The starting design was an 83-residue helical minibinder directed at a bacterial DUF1905 domain-containing protein.

Target sequence: MNFLQIVVRGKVWRYPGKGGWFFVSLSETDSRALKDERRIDRTGYGYVPVTASLGSTVWSTTLFPSKDGPYLLAIKADVRTKERVSIGEEVIVECRVALSKREQDIP

Starting binder sequence: DDYELLDDVGKSVAKVLLKLLKKIEENAGNEKYVRYYFKKGMTLARQTRDPMSDDPKKNKKIFDNLEKRLKKKFKRVMKKLNQ

The predicted pose of the binder on its target:
């Protein structure tokens, strides 16, 4: 199976609001490459499923699209606890995005 | 359901899940499309169900309900397709 590997490096930040979402932003370059990649099995609404690796923890998550901005990688609470990650801390997360063998043609 | 209790990120995910439910219904005669939208909906629901919030029980209930609706819709459509 083919995959695209992306190394996401950045500071963890909390999305303002009551939802408790914690993100690391992808680079502009990687975000553009993902937007242009036609072999990704998207939900059809911009979300990109990934397998993420931070330290010793591997988990399934999604890249959140943002309006006029980069993709955002969510880091859920149990991963942050296991890896002792706090707001403002620089992290390096390896992400694998599955590539399909052909372009999506579902309506 | 109480989608207004979600923040903007949660509302955006919930909107997509509701659109995927509609896509399953709109494509109920085509097993390939029904399975496609169902799989995408379950993946998104499971990957986003564990946010940290001031009231995680309420958020979890909303997304658990959306996941149940996806499963129920899928089962109903697949039964009809097997008739």
């Amino acid at each position: 199976m083919n995959f695209l590997q992306i190394v996401v490096r950045g500071k963890v930040w909390r999305y303002p609001g009551k939802g408790g979402w914690f993100f690391v932003s992808l680079s502009e370059t990687d975000s553009r490459a993902l937007k242009d990649e036609r072999r990704i099995d998207r939900t059809g609404y911009g979300y990109v499923p990934v397998t993420a690796s931070l330290g010793s923890t591997v988990w399934s998550t999604t890249l959140f699209p943002s309006k006029d901005g980069p993709y955002l990688l969510a880091i859920k609470a149990d991963v942050r606890t296991k890896e002792r990650v706090s707001i403002g801390e620089e992290v390096i997360v390896e992400c694998r995005v599955a590539l399909s063998k052909r372009e999506q043609d579902i309506p | 359901d109480d989608y207004e209790l979600l923040d903007d990120v949660g509302k955006s995910v919930a909107k997509v899940l509701l659109k995927l439910l509609k896509k399953i219904e709109e494509n109920a005669g085509n097993e390939k499309y029904v399975r496609y939208y169902f799989k995408k909906g379950m993946t998104l629901a499971r990957q986003t169900r564990d946010p940290m919030s001031d009231d995680p029980k309420k958020n979890k209930k909303i997304f658990d309900n959306l996941e149940k609706r996806l499963k129920k819709k899928f089962k109903r459509v697949m039964k009809k397709l097997n008739q």

The binder lay against the target with its first two helices. On helix 1, Val9 sat among the target's aromatic Tyr15, Trp21, Phe23 and Phe64, while binder residues Val13, Val16, Lys19 and Leu20 ran along the target loop bearing Tyr45 and Tyr47. On helix 2, Leu44 also met target Tyr47, and the binder's Gln47 reached the target strand from Ser60 to Thr62. Binder loops at one end of the helices touched the target loop around Lys18 and Gly19.

All structures and outcomes here were computed, each effect reflecting the score of a predicted interface, and none was confirmed by experiment. Every variant was made from and compared with the best design so far, called the template.

The first mutation, Y37L, replaced a helix 2 tyrosine that rested against target Ile106 and hydrogen-bonded to the backbone of target Pro107. Predicted affinity was about the same, and the template was kept. The leucine found no lasting partner, which suggests that the tyrosine's hold on the target's C-terminal tail had contributed little.

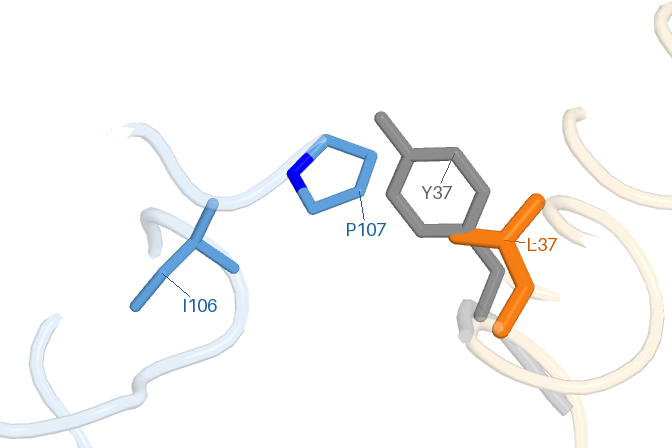
Y37L is shown with target Ile106 and Pro107, with the old side chain in gray, the new one in orange and the target's residues in blue. These views use one predicted model apiece and draw its polar contacts as dashes; some don't hold up in repeat predictions, and the text doesn't count them.

Q47N shortened the helix 2 glutamine that lay along target Ser60, Thr61 and Thr62 and hydrogen-bonded to the Thr61 backbone. The modelled interaction got stronger, and this variant became the template. Asparagine kept the backbone bond and added hydrogen bonds to target Ser60 and Thr62. With one methylene fewer, its amide probably sat at a better distance from the hydroxyl groups of this strand.

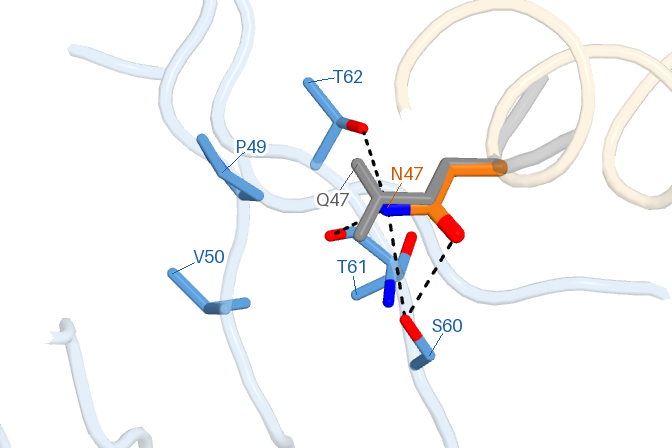
Q47N is shown with target Pro49, Val50, Ser60, Thr61 and Thr62.

At the end of helix 2, P51W put tryptophan in place of a proline that touched target Trp21 and Lys76. The variant was inferior by the score and was set aside. The indole reached target Trp21, Thr61, Thr62, Phe64 and Ala74 and hydrogen-bonded to Thr61, but binder Asn47 lost its bond to target Ser60. The bulky ring may have crowded the neighboring polar site, costing more than its broader contact returned.

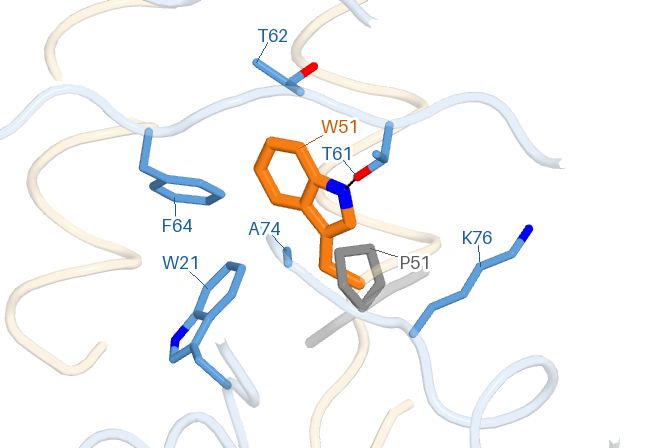
P51W is shown among target Trp21, Thr61, Thr62, Phe64, Ala74 and Lys76.

K19T changed a helix 1 lysine that leaned on target Tyr45. It was predicted to impair binding and was not kept. Threonine still touched that tyrosine, but binder Leu20 no longer did, and the bond from binder Asn47 to target Ser60 disappeared. A lysine's long aliphatic stem can lie across an aromatic ring, and a short, beta-branched residue probably suited both the ring and the helix less well.

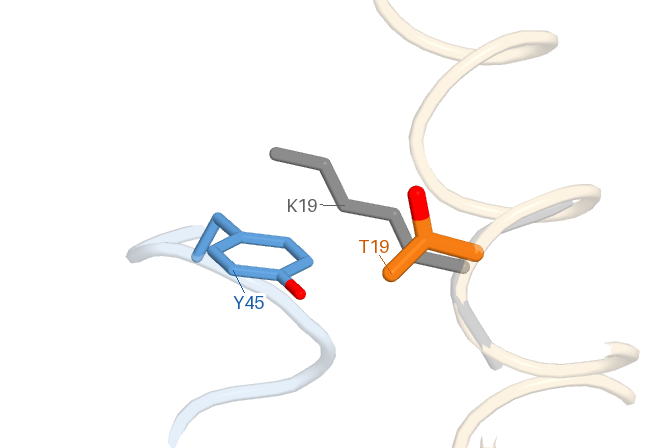
K19T is shown beside target Tyr45.

The next variant combined D7M, T48M and D54E. In the template, binder Asp7 hydrogen-bonded to target Trp21 and the backbone of target Gly19, binder Thr48 touched the same tryptophan, and binder Asp54 formed a salt bridge with target Arg14. Predicted affinity was far lower, and all three mutations were dropped. The binder could not be placed reliably on the target, so there were no new contacts to interpret. Methionine cannot reproduce aspartate's hydrogen bonding, which is one possible cause, but no single mutation could be blamed.

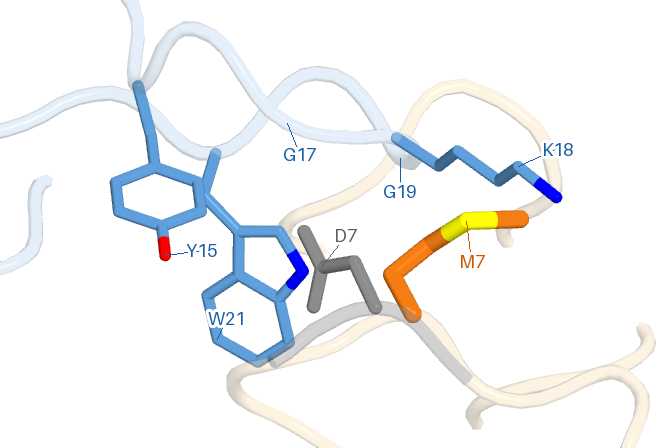
D7M is shown with target Tyr15, Gly17, Lys18, Gly19 and Trp21.

V9I added a carbon to the helix 1 valine, which in this template contacted target Tyr15, Trp21 and Phe64. The score was essentially unchanged, so the template stayed. Isoleucine also reached target Phe23, and binder Met52 gained a backbone hydrogen bond with target Trp21, but binder Asp7 and Tyr33 lost their bonds to target Gly19 and Asp105, respectively. The gains and losses may have cancelled.

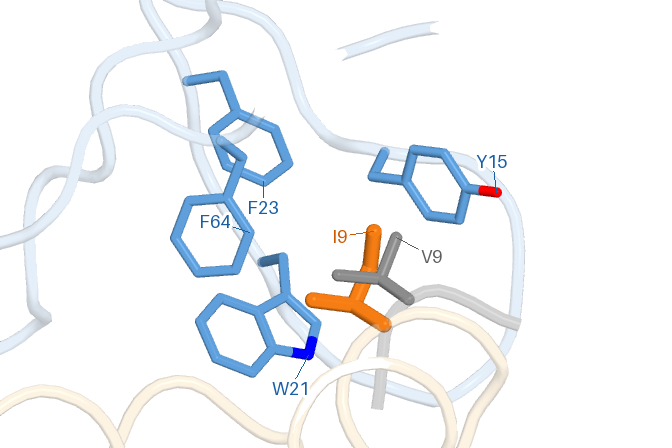
V9I is shown among target Tyr15, Trp21, Phe23 and Phe64.

L44S exchanged the helix 2 leucine lying against target Tyr47 for a small polar residue. The modelled interaction got much weaker, and the leucine was retained. Serine only grazed target Thr43, while binder Val13 came away from target Tyr47 and binder Leu20 from target Tyr45. The leucine appeared to anchor a hydrophobic cluster in which both helices gripped the target's tyrosines.

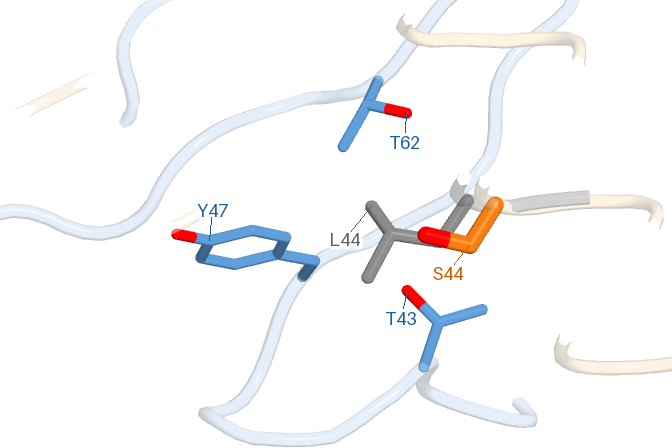
L44S is shown with target Thr43, Tyr47 and Thr62.

V9L returned to the valine that contacted target Tyr15, Trp21 and Phe64. This variant was neither superior nor inferior by the score and was not adopted. Leucine kept those partners and extended to target Phe23, with no changes elsewhere. The aromatic patch seemed to accept valine, isoleucine and leucine about equally, perhaps because valine already covered most of the useful surface.

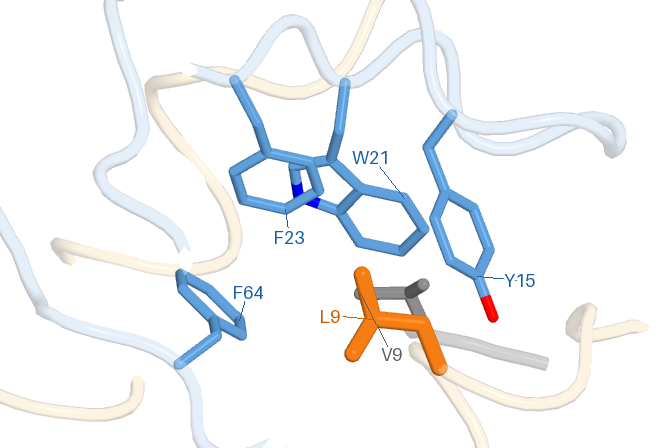
V9L is shown among target Tyr15, Trp21, Phe23 and Phe64.

V9I, Y33D and S53D were then tried together. Binder Val9 sat in the aromatic patch, Tyr33 on helix 2 hydrogen-bonded to the backbone of target Asp105, and Ser53, in the loop after that helix, shared a backbone hydrogen bond with target Gly19. Predicted affinity was higher, and all three mutations entered the template.

Binder Ile9 again reached target Phe23, while binder Asp33 had no consistent partner and the binder's Tyr36 and Tyr37 let go of target Ile106. The new Asp53 paired its backbone with target Gly19 and Gly20 and formed a salt bridge with target Arg80. Since V9I alone had been neutral, this charge pairing was a plausible source of the gain, although S53D was never separated from its companions.

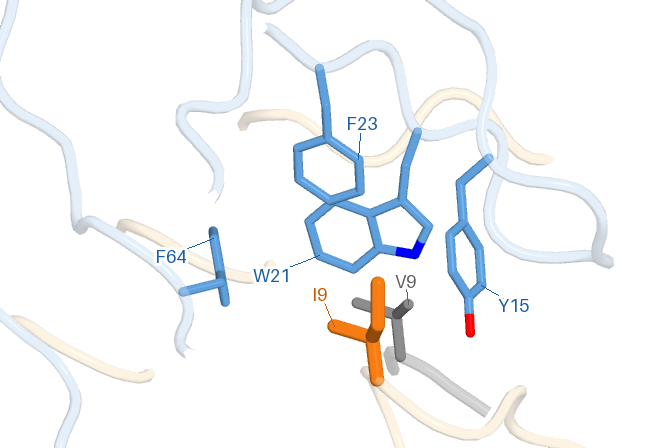
V9I, one of the three mutations, is shown with target Tyr15, Trp21, Phe23 and Phe64.

L20A trimmed a helix 1 leucine that, in the new template, only brushed target Thr43. The mutation was predicted to impair binding and was discarded. Alanine made no persistent contact, and the backbone of binder Val13 lost a hydrogen bond to target Tyr47. The direct contacts explained little, though the leucine had met target Tyr45 in earlier models and may have helped to shelter the hydrophobic cluster.

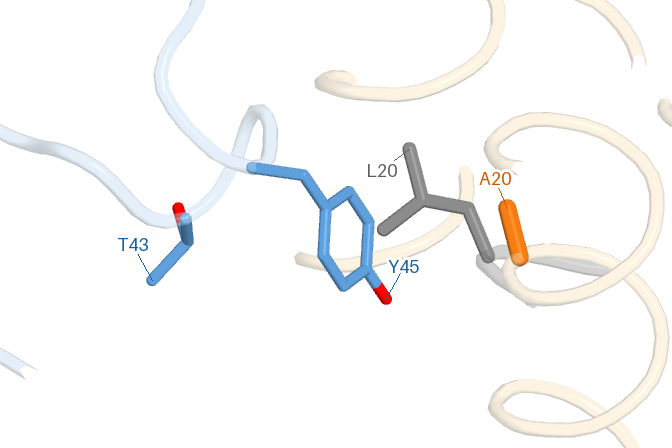
L20A is shown near target Thr43 and Tyr45.

N47T replaced the binder asparagine that lay against target Thr61 and Thr62, hydrogen-bonding to the backbone of the former and to the latter. Predicted affinity was much lower, so asparagine stayed. Threonine touched target Ser60 and Thr61 and kept the bond to Thr62, but lost the one to the Thr61 backbone. Both glutamine and asparagine had made that bond, suggesting that the site called for an amide, with asparagine offering the better length.

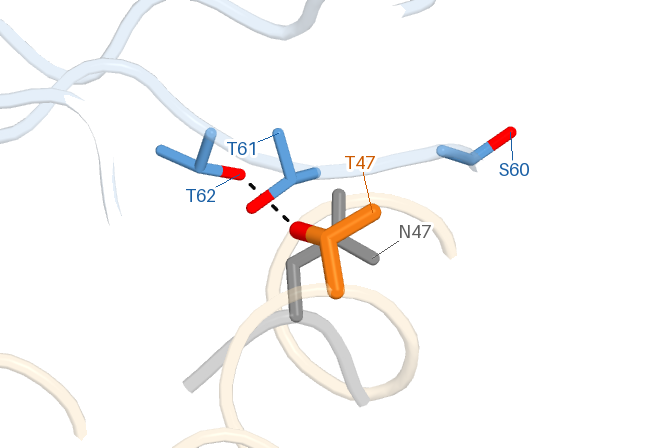
N47T is shown with target Ser60, Thr61 and Thr62.

One residue along helix 2, T48L enlarged the threonine that touched target Trp21. The variant was far inferior by the score and was not carried forward. Leucine contacted target Trp21, Thr62 and Phe64, while binder Asn47 lost its close fit against target Thr62 and binder Asp54 left target Gly19. A larger side chain may have wedged the surfaces apart. The earlier variant containing T48M was consistent with that reading, though it could not establish it.

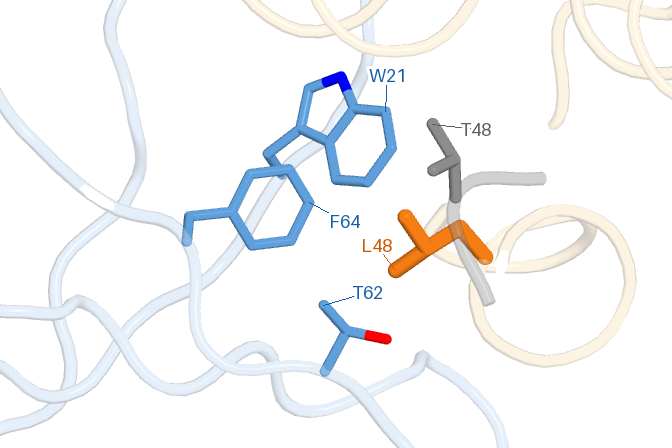
T48L is shown with target Trp21, Thr62 and Phe64.

In the binder's N-terminal loop, L5W replaced a leucine in glancing contact with target Lys18. The modelled interaction got weaker, leaving the template unchanged. The new residue hydrogen-bonded to that lysine through its backbone, but its ring found no partner, and binder Asn47 and Pro51 loosened from target Thr62 and Lys76, respectively. The added bulk probably had no hydrophobic surface to settle on.

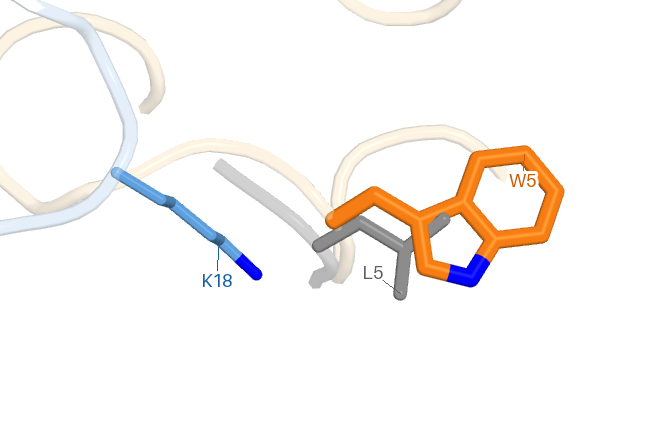
L5W is shown beside target Lys18.

N59Q lengthened a helix 3 asparagine that lightly touched target Lys18 and Gly19. Predicted affinity was lower, and the mutation was left behind. Glutamine only skimmed target Gly19, and binder Asp54 lost its contact with that glycine. Such faint direct contacts did not account for the result, but the asparagine may have helped to position the binder loop after helix 2.

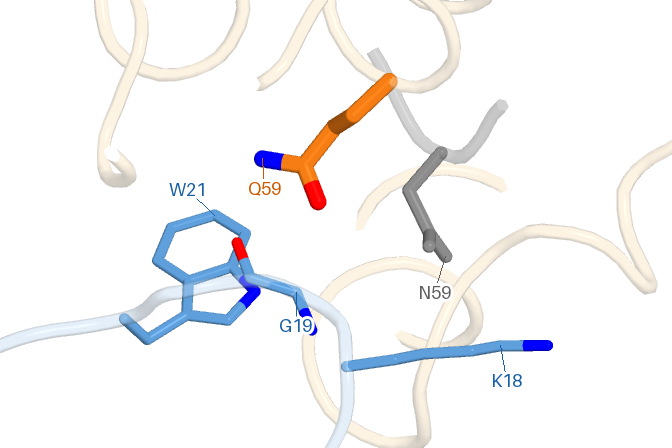
N59Q is shown with target Lys18, Gly19 and Trp21.

Another variant joined L5V, K19H and N59D. Binder Leu5 had been just within reach of target Lys18, binder Lys19 had rested on target Tyr45, and binder Asn59 had grazed target Lys18 and Gly19. Together the mutations were predicted to impair binding severely, and none was kept. The valine's backbone bonded to target Lys18, the histidine still met target Tyr45, and the aspartate remained at the fringe of target Gly19. That glycine, however, lost its backbone bond with binder Asp53 and its contact with binder Asp54. Disturbed loop pairing may have contributed, but the loss could not be divided among the mutations.

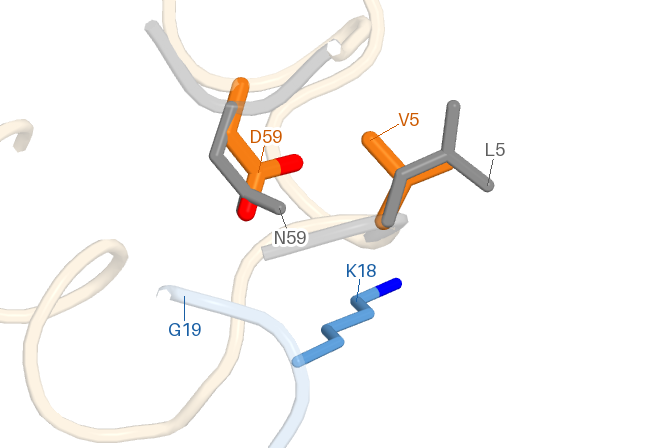
L5V and N59D are shown with target Lys18 and Gly19.

P51A substituted alanine for the helix 2 proline, which now contacted target Trp21, Ala74 and Lys76. The variant was superior by the score and became the template. Alanine touched only target Trp21. Elsewhere, binder Leu20 regained target Tyr45 and binder Tyr36 switched its hydrogen bond from target Asp41 to the backbone of target Arg42, while binder Lys40 lost a salt bridge with target Asp41. Alanine is small and favors helices, so it may have let the helix end settle more comfortably, in keeping with the crowding inferred for tryptophan here.

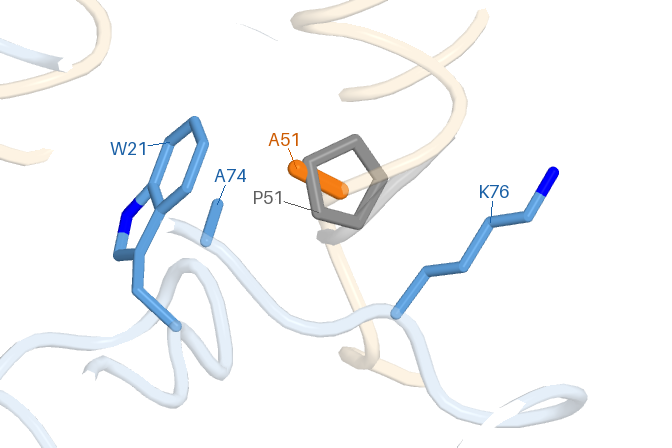
P51A is shown with target Trp21, Ala74 and Lys76.

This variant, carrying V9I, Y33D, Q47N, P51A and S53D, was the best overall. Its predicted affinity was far higher than that of the starting design, and its interface was modelled with confidence.

Final binder sequence: DDYELLDDIGKSVAKVLLKLLKKIEENAGNEKDVRYYFKKGMTLARNTRDAMDDDPKKNKKIFDNLEKRLKKKFKRVMKKLNQ

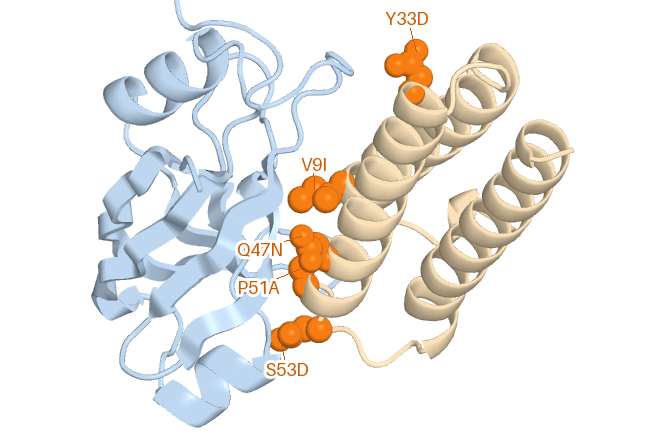
The final complex is shown with the target in pale blue, the binder in pale orange and the side chains that differ from the start as orange spheres.

The predictions favored a binder that covered the target's aromatic residues with aliphatic side chains: leucine at binder position 44 against target Tyr47, leucine at 20 and a long lysine at 19 near target Tyr45, and valine, isoleucine or leucine at 9 in the patch around target Trp21 and Phe64. They favored asparagine at binder position 47 for the target strand from Ser60 to Thr62, with small neighbors, threonine at 48 and alanine at 51. The best design also held the target's glycine-rich loop with binder Asp7, Asp53 and Asp54, and paired Asp53 with target Arg80, though these positions were changed only in combinations.

Contacts with the target's C-terminal tail appeared dispensable. The predictions argued against bulk at binder positions 5, 48 and 51, shorter side chains at 19, 20 and 44, threonine at 47 and glutamine at 59. Near the target strand in particular, they preferred a small side chain that fitted to a larger one that touched more of the target.